# Designing a minibinder against a TetR family regulator

How can one small protein complement a surface that mixes greasy helical patches, positive charges and a loop with exposed backbone? Covering nonpolar surface is favorable, but polar groups covered along with it need partners to replace water. Our target, a TetR family transcriptional regulator from Xenorhabdus thuongxuanensis, poses this problem.

Target sequence: MKQAKTAKVAIELLMYDSAKRLAQPDKPSGCMLITATMNGSKQIEEVYHNVQEKRQNYQAILLKRMQQGIDDGDIAPDAPIHAMVDFYITVINGLTIQACDGANLDRLNQVIFNAIQAWPIFNGSIAH

Starting binder, 82 residues: SDSFLVILFAFRIFRFYLGFLESNIEDAGPSLDYMKKDLEELKAMVKNNEDDEDMDDDEKKFLKSELEDAEKSFDSLEKKLQ

Computed backbone of the complex, before any changes:
Amino acid sequence: MKQAKTAKVAIELLMYDSAKRLAQPDKPSGCMLITATMNGSKQIEEVYHNVQEKRQNYQAILLKRMQQGIDDGDIAPDAPIHAMVDFYITVINGLTIQACDGANLDRLNQVIFNAIQAWPIFNGSIAH
Amino acid sequence: SDSFLVILFAFRIFRFYLGFLESNIEDAGPSLDYMKKDLEELKAMVKNNEDDEDMDDDEKKFLKSELEDAEKSFDSLEKKLQ
């Protein structure tokens, strides 16, 4: 698979593919039960903590992609790429929670569409 | 490569669901079959991208390490349910 022409398209691809995987019809039903209880909130927090302890540097990997966008000229040189990465990782995490709560693919895709509308704010199209 | 990003985050989603099953093992039986199917799909994605020209050797090694770790974690959970 070829690299996307812009960092924006790469993030779109990542988010929409994530939503497609999360919305598969046979996903664990226990996930929805857990999110409906007070213990579910604690279990979700523990799962996120354990993912962080696996030494996955998702932020650094996405930052490298954002820096490539700066180098290629599709991201402004002064764009807040750390904040952009934090925002889109947060969106992806939220898609996971929504899917656990029973959201279908159309609902997840609507969240992604709205999240993409933030891109011009980061990339200097709207005054800070 | 952007294939690397997509596959890496697919493993991240797998780990998230597996962590739920480990935290709530009493309801894990039917969900384990789903996770096994998902793991086989991830394995196929890694295999299908072994010749990807846009993915460098370090990225390929990283995905292979992710698959090995995911298989180990799945096997550990499967044993706990037996």

All structures and binding effects here are computed, not measured, and may be mistaken. Each trial applies swaps to the incumbent, the best binder so far, and only an improvement replaces it.

## Trial 1: D2N+F9L

Honestly, D2N+F9L looks like a large step backward in predicted binding. Binder D2 starts in a salt bridge with target R65, and binder F9 against target L14, Y58, L62 and I92. The variant has no reliable pose, so we cannot separate lost charge from lost bulk.

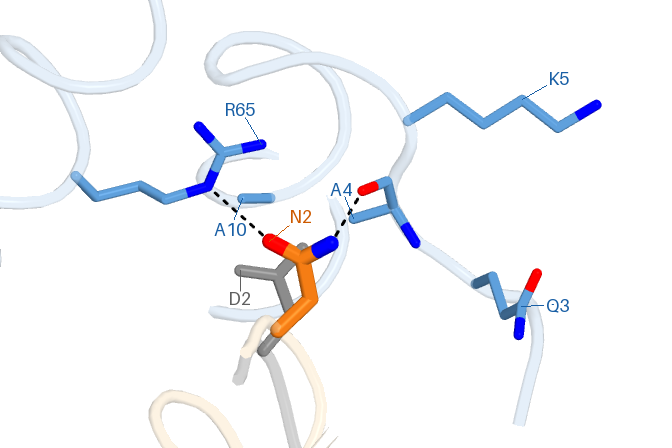
D2N near target A4 and R65, with the old side chain gray, the new one orange and target residues blue. Only one of the repeated predictions is pictured each time, with dashes for its possible hydrogen bonds; the text goes by what most predictions agree on, which may be fewer bonds.

## Trial 2: R12Y+F16D

For binding, R12Y+F16D is predicted to be beneficial, and it becomes the incumbent. Binder Y12 keeps arginine's contacts with target Y58 and N93 and adds R55 and I92. The pose shifts: where binder F16 lay against target V47, Y48, T96 and C100, D16 hydrogen-bonds to the backbone of target M32 and L33 and pairs with R55. A carboxylate plausibly suits those donors, though the swaps share the credit.

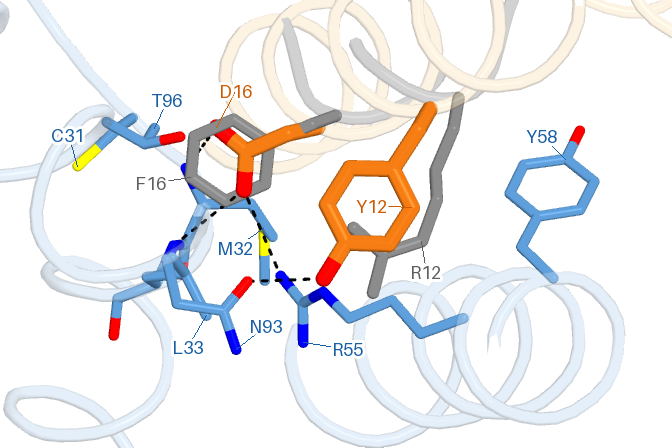
F16D and R12Y among target M32, L33, R55, Y58 and N93.

## Trial 3: L8E+R15Q

Flag on L8E+R15Q: a predicted affinity loss. Glutamine at binder position 15 removes a like charge beside target K54, which ought to help. Binder E8, however, puts a carboxylate where leucine covered target Y58 and I61, and that may cost more.

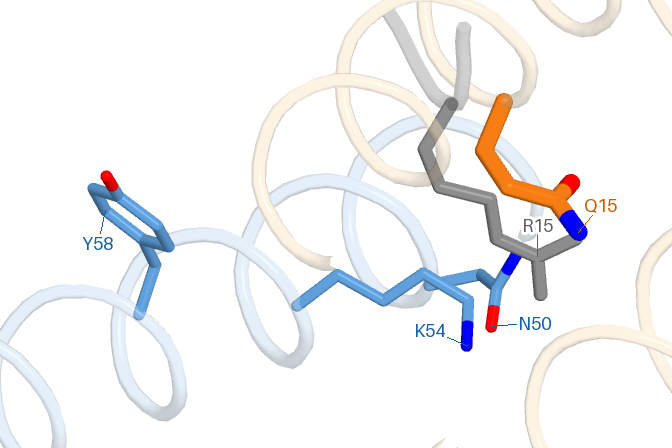
R15Q beside target N50, K54 and Y58.

## Trial 4: Y17K+D69N

The Y17K+D69N variant is modelled to bind less strongly than the incumbent. Binder Y17 rested on target P28 and G30 and hydrogen-bonded to the S29 backbone. In a shifted pose, lysine pairs with target D26 instead, while binder N69 loses aspartate's salt bridge to target K54. New polar contacts need not repay old ones.

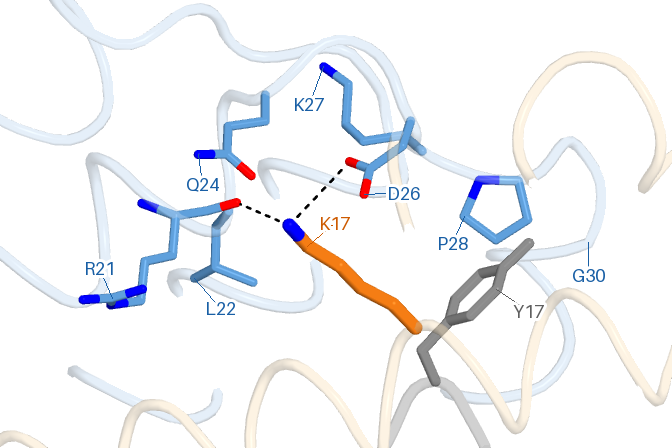
Y17K near target Q24, D26, P28 and G30.

## Trial 5: F4G+Y17F

After F4G+Y17F, expect lower affinity than the incumbent's. Binder F17 still touches target P28 but lacks the hydroxyl to bond with the loop backbone. Binder G4 gives up phenylalanine's contact with target I61 and may loosen the first helix.

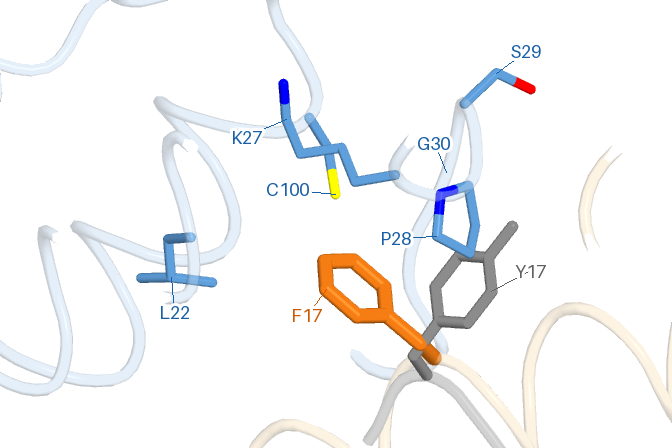
Y17F near target L22, P28, S29 and C100.

## Trial 6: F4K+E22R

Honestly, F4K+E22R looks like a major setback in the prediction. Binder K4 only grazes target I61, which phenylalanine covered. Binder position 22 trades contact with target V47 for a backbone hydrogen bond with Q43. Lost packing and added positive charge near a basic site are both plausible causes.

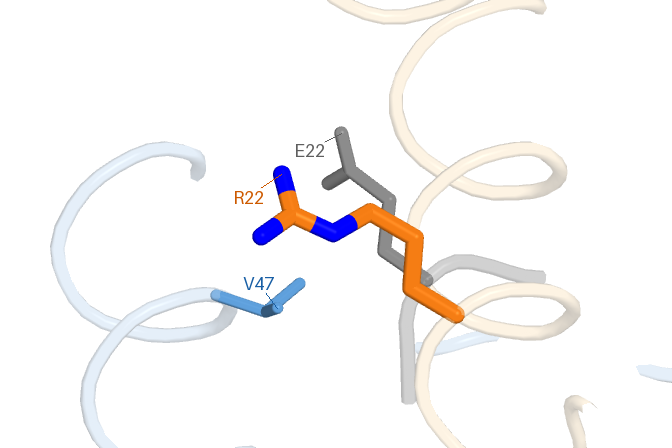
E22R beside target V47.

## Trial 7: F9K+F20G

For binding, F9K+F20G is predicted to be very harmful, and no dependable pose emerges. Binder F9 sat among target L14, L62, I89 and I92, likely poor surroundings for a charge. Glycine also removes the binder F20 ring that covered target G30, C31 and M32.

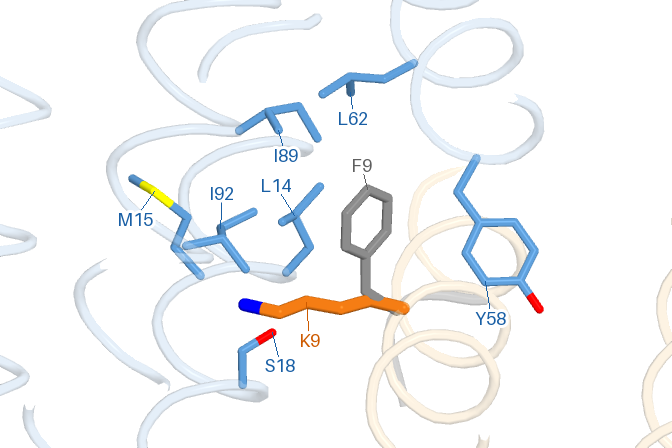
F9K laid onto the incumbent's pose, among target L14, L62, I89 and I92.

## Trial 8: S23K+F62V

Flag on S23K+F62V: a computed drop in affinity. Binder position 23 keeps target I44 but loses M32, and binder V62 no longer reaches target Y58 and I61 as phenylalanine did. Both swaps seem to leave nonpolar surface uncovered.

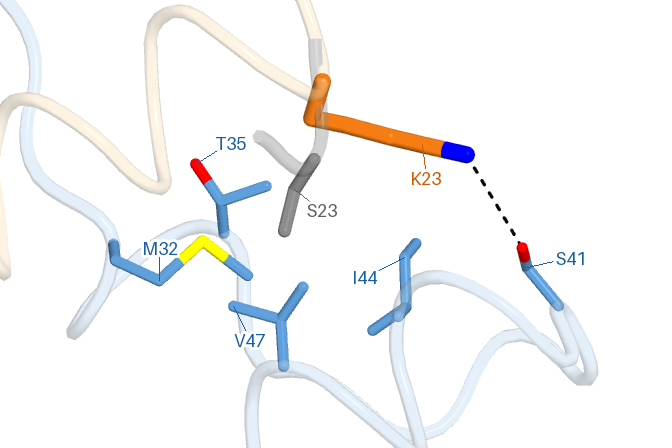
S23K near target M32, I44 and V47.

## Trial 9: F9L+L21Y+S31A

The F9L+L21Y+S31A variant is predicted to bind more strongly than the incumbent, and replaces it. Binder Y21 hydrogen-bonds to the target S29 backbone, where leucine made no lasting contact. Binder A31, like serine, touches target P28. Binder L9 keeps target L14 and I92, exchanging L62 and I89 for Y58. F9L also appeared in trial 1, so its effect may depend on context, or D2N may explain that loss.

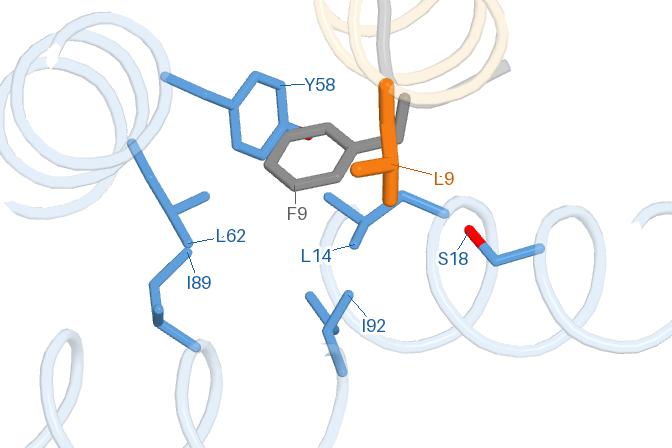
F9L among target L14, Y58, L62 and I92.

## Trial 10: D2N+I7H+A31R

After D2N+I7H+A31R, expect a steep fall in affinity. No trustworthy pose remains. Asparagine removes the charge that paired binder D2 with target R65, and arginine at binder position 31 may crowd target P28. Binder I7 had no stable target contact to lose.

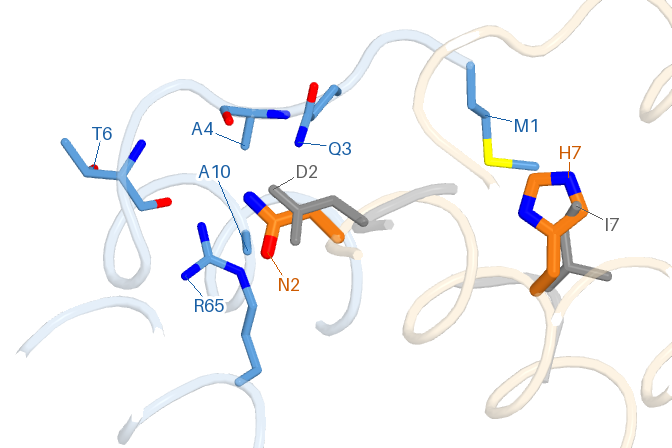
D2N and I7H laid onto the incumbent's pose, near target A4, A10 and R65.

## Trial 11: A10P+F20A

Honestly, A10P+F20A looks like a step backward in modelled binding. Binder A20 retains target G30 and C31 but loses phenylalanine's reach to M32 and T35. Binder P10 still touches target R21, but proline lacks an amide hydrogen and probably strains the helix.

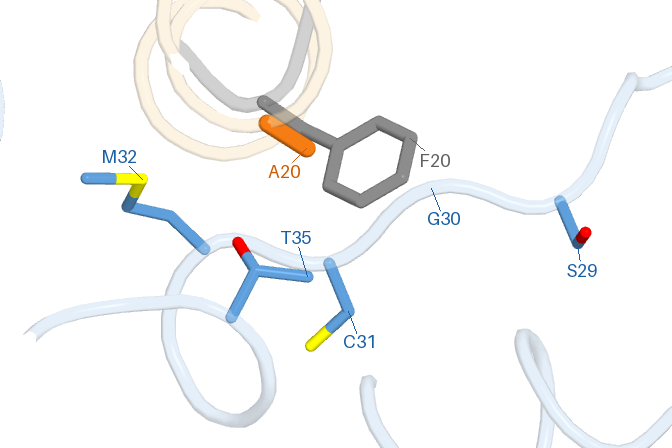
F20A beside target G30, C31, M32 and T35.

## Trial 12: S23T+D27K

For binding, S23T+D27K is predicted to help, and both swaps are carried forward. Binder S23 touched only target I44, whereas threonine also reaches M32 and V47. Its extra methyl plausibly fills a small nonpolar gap. Binder position 27 has no persistent target contact before or after, though an indirect contribution remains possible.

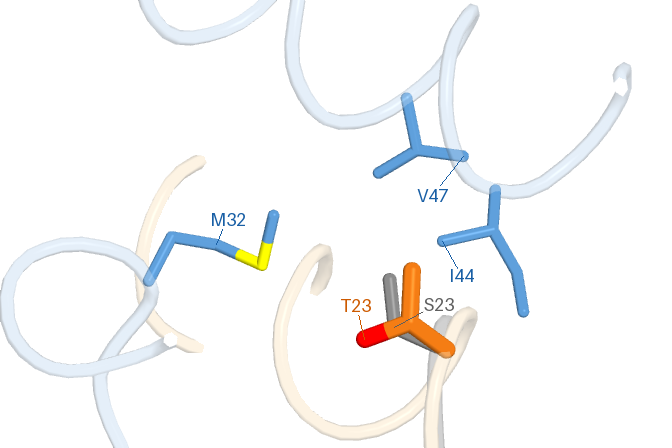
S23T among target M32, I44 and V47.

## Trial 13: D2N+L42A+K61E

Flag on D2N+L42A+K61E: a predicted affinity loss. Binder N2 hydrogen-bonds to target R65 and the backbone of A4 and T6, but the salt bridge is gone. Binder positions 42 and 61 make no regular target contact, so any effect of theirs may act through the fold.

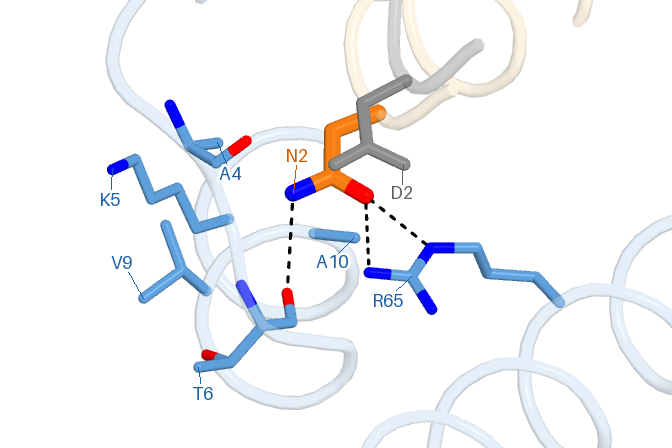
D2N near target A4, T6, A10 and R65.

## Trial 14: V6F+L8W+I13Q

The V6F+L8W+I13Q variant is modelled to bind about as strongly as the incumbent, which stays. Binder F6 adds target M1 to valine's contacts, and binder W8 extends from target Y58 to K54 and I61. Binder Q13 hydrogen-bonds to target S18 and R21 while keeping isoleucine's contact with L22. Contacts lost elsewhere, or the cost of dehydrating glutamine, may offset these additions.

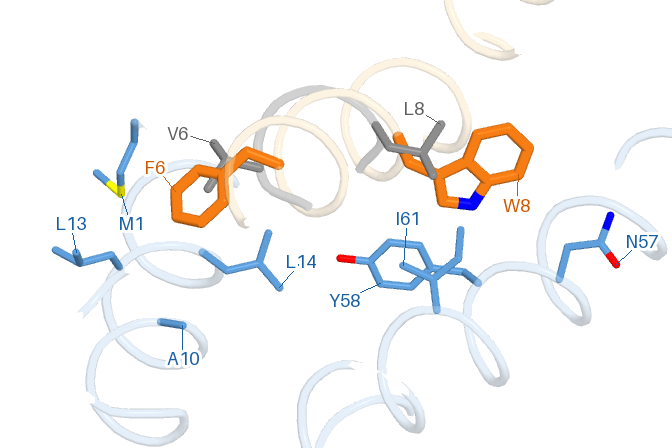
V6F and L8W near target M1, L14, Y58 and I61.

## Trial 15: D2N+D38M

After D2N+D38M, expect weaker binding than the incumbent's. At binder position 2, the salt bridge with target R65 again becomes a hydrogen bond. Binder M38 loses aspartate's hydrogen bond to target Q24 and its pairing with target K27. Each swap removes an acid facing a base, a likely reason for the decline.

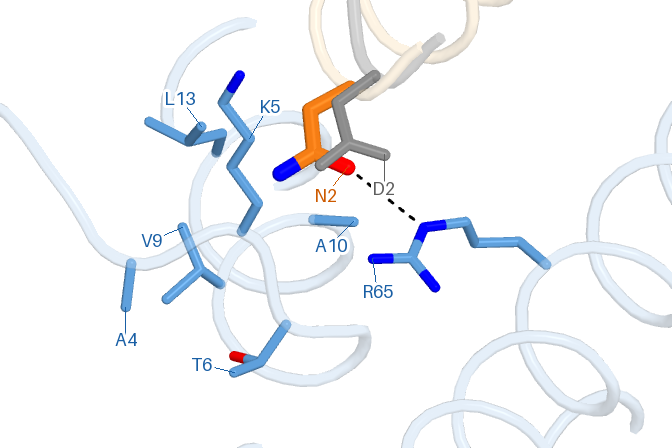
D2N beside target A10 and R65.

## Trial 16: L8I+Y34F

Honestly, L8I+Y34F looks like a step down in predicted affinity. Binder I8 touches target Y58 just as leucine did. Binder F34 still lies along the target loop but loses tyrosine's hydrogen bond to the D26 backbone. The missing hydroxyl is the more visible suspect, though isoleucine's branching could matter.

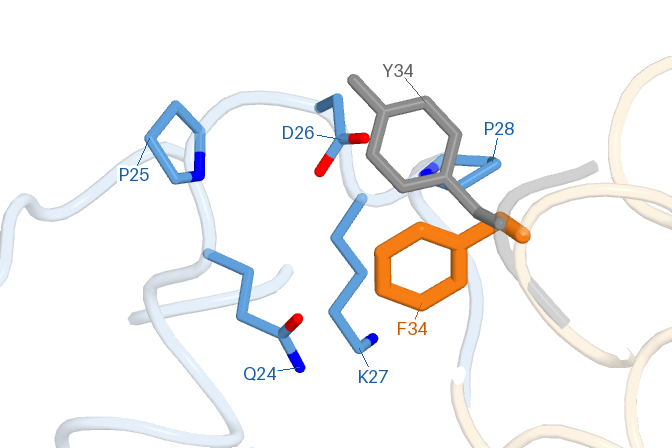
Y34F along target Q24, D26, K27 and P28.

## Trial 17: I13E+R15I

For binding, I13E+R15I is predicted to be severely harmful, leaving no credible pose. Replacing binder R15 removes a like charge near target K54, but binder I13 lay against target S18 and L22. Since neutral glutamine there was tolerated in trial 14, burying a charge may be the problem.

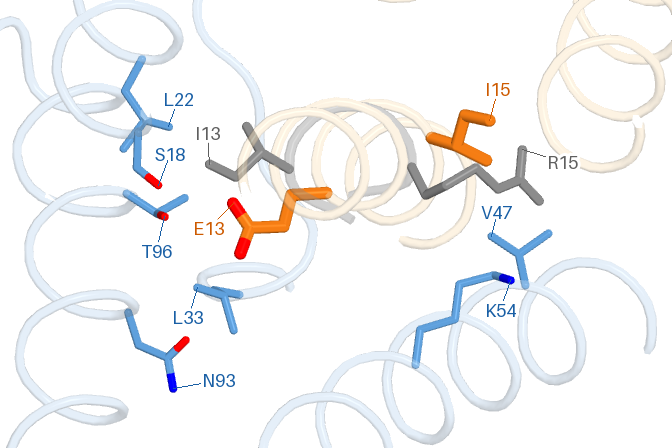
I13E and R15I laid onto the incumbent's pose, near target S18, L22 and K54.

## Trial 18: D2Y+Y34Q

Flag on D2Y+Y34Q: a large predicted affinity loss. Binder Y2 touches target A4 and A10 but loses R65. Binder Q34 keeps target D26 and P28, yet gives up K27 and the backbone hydrogen bond. The binder's hold apparently weakens at two separate places.

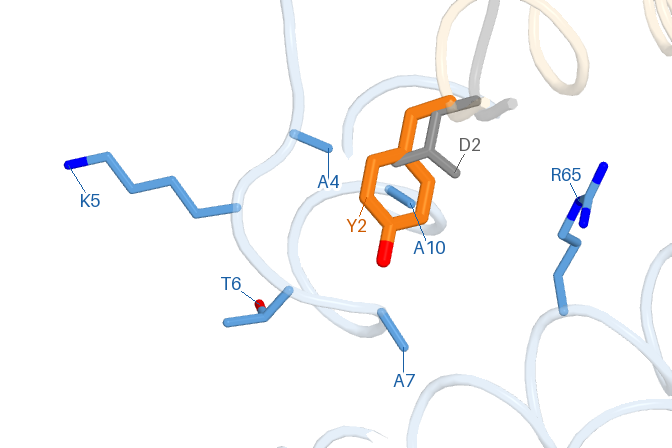
D2Y near target A4, A10 and R65.

## What this target wants

The best design comes from trial 12 and carries F9L+R12Y+F16D+L21Y+S23T+D27K+S31A. It has a confidently modelled interface and is predicted to bind far better than the start.

Final binder: SDSFLVILLAFYIFRDYLGFYETNIEKAGPALDYMKKDLEELKAMVKNNEDDEDMDDDEKKFLKSELEDAEKSFDSLEKKLQ

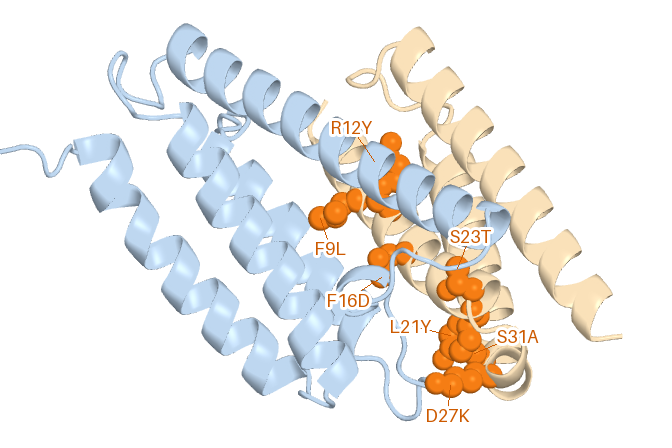
The final complex, with the target pale blue, the binder pale orange and side chains changed from the start as orange spheres.

Because swaps always came in groups, preferences at single positions are inferences. The predictions favor a largely nonpolar face on the binder's first helix: F4 on target I61, L8 on target Y58, L9 between target L14 and I92, and I13 on target L22. Binder Y12 adds a ring against target Y58 and a hydrogen bond to N57. Binder F20 covers target G30 to M32, and the compact binder T23 fits target M32, I44 and V47.

At the target loop, they favor partners for the backbone: tyrosines at binder positions 17, 21 and 34, and binder D16, which bonds to target M32 although its salt bridge with R55 does not persist. A small residue at binder position 31 appears to suit target P28. They also favor acids opposite the target's bases, notably binder D2 with target R65 and binder D38 with target K27. Every variant lacking D2 fares worse in the predictions.

The predictions argue against charges at binder positions 4, 8, 9 and 13, shrinking the phenylalanines at 4, 20 and 62, removing the loop-binding hydroxyls, and putting proline or glycine into the first helix. Extra bulk at binder positions 6 and 8 seems tolerated, without a predicted gain.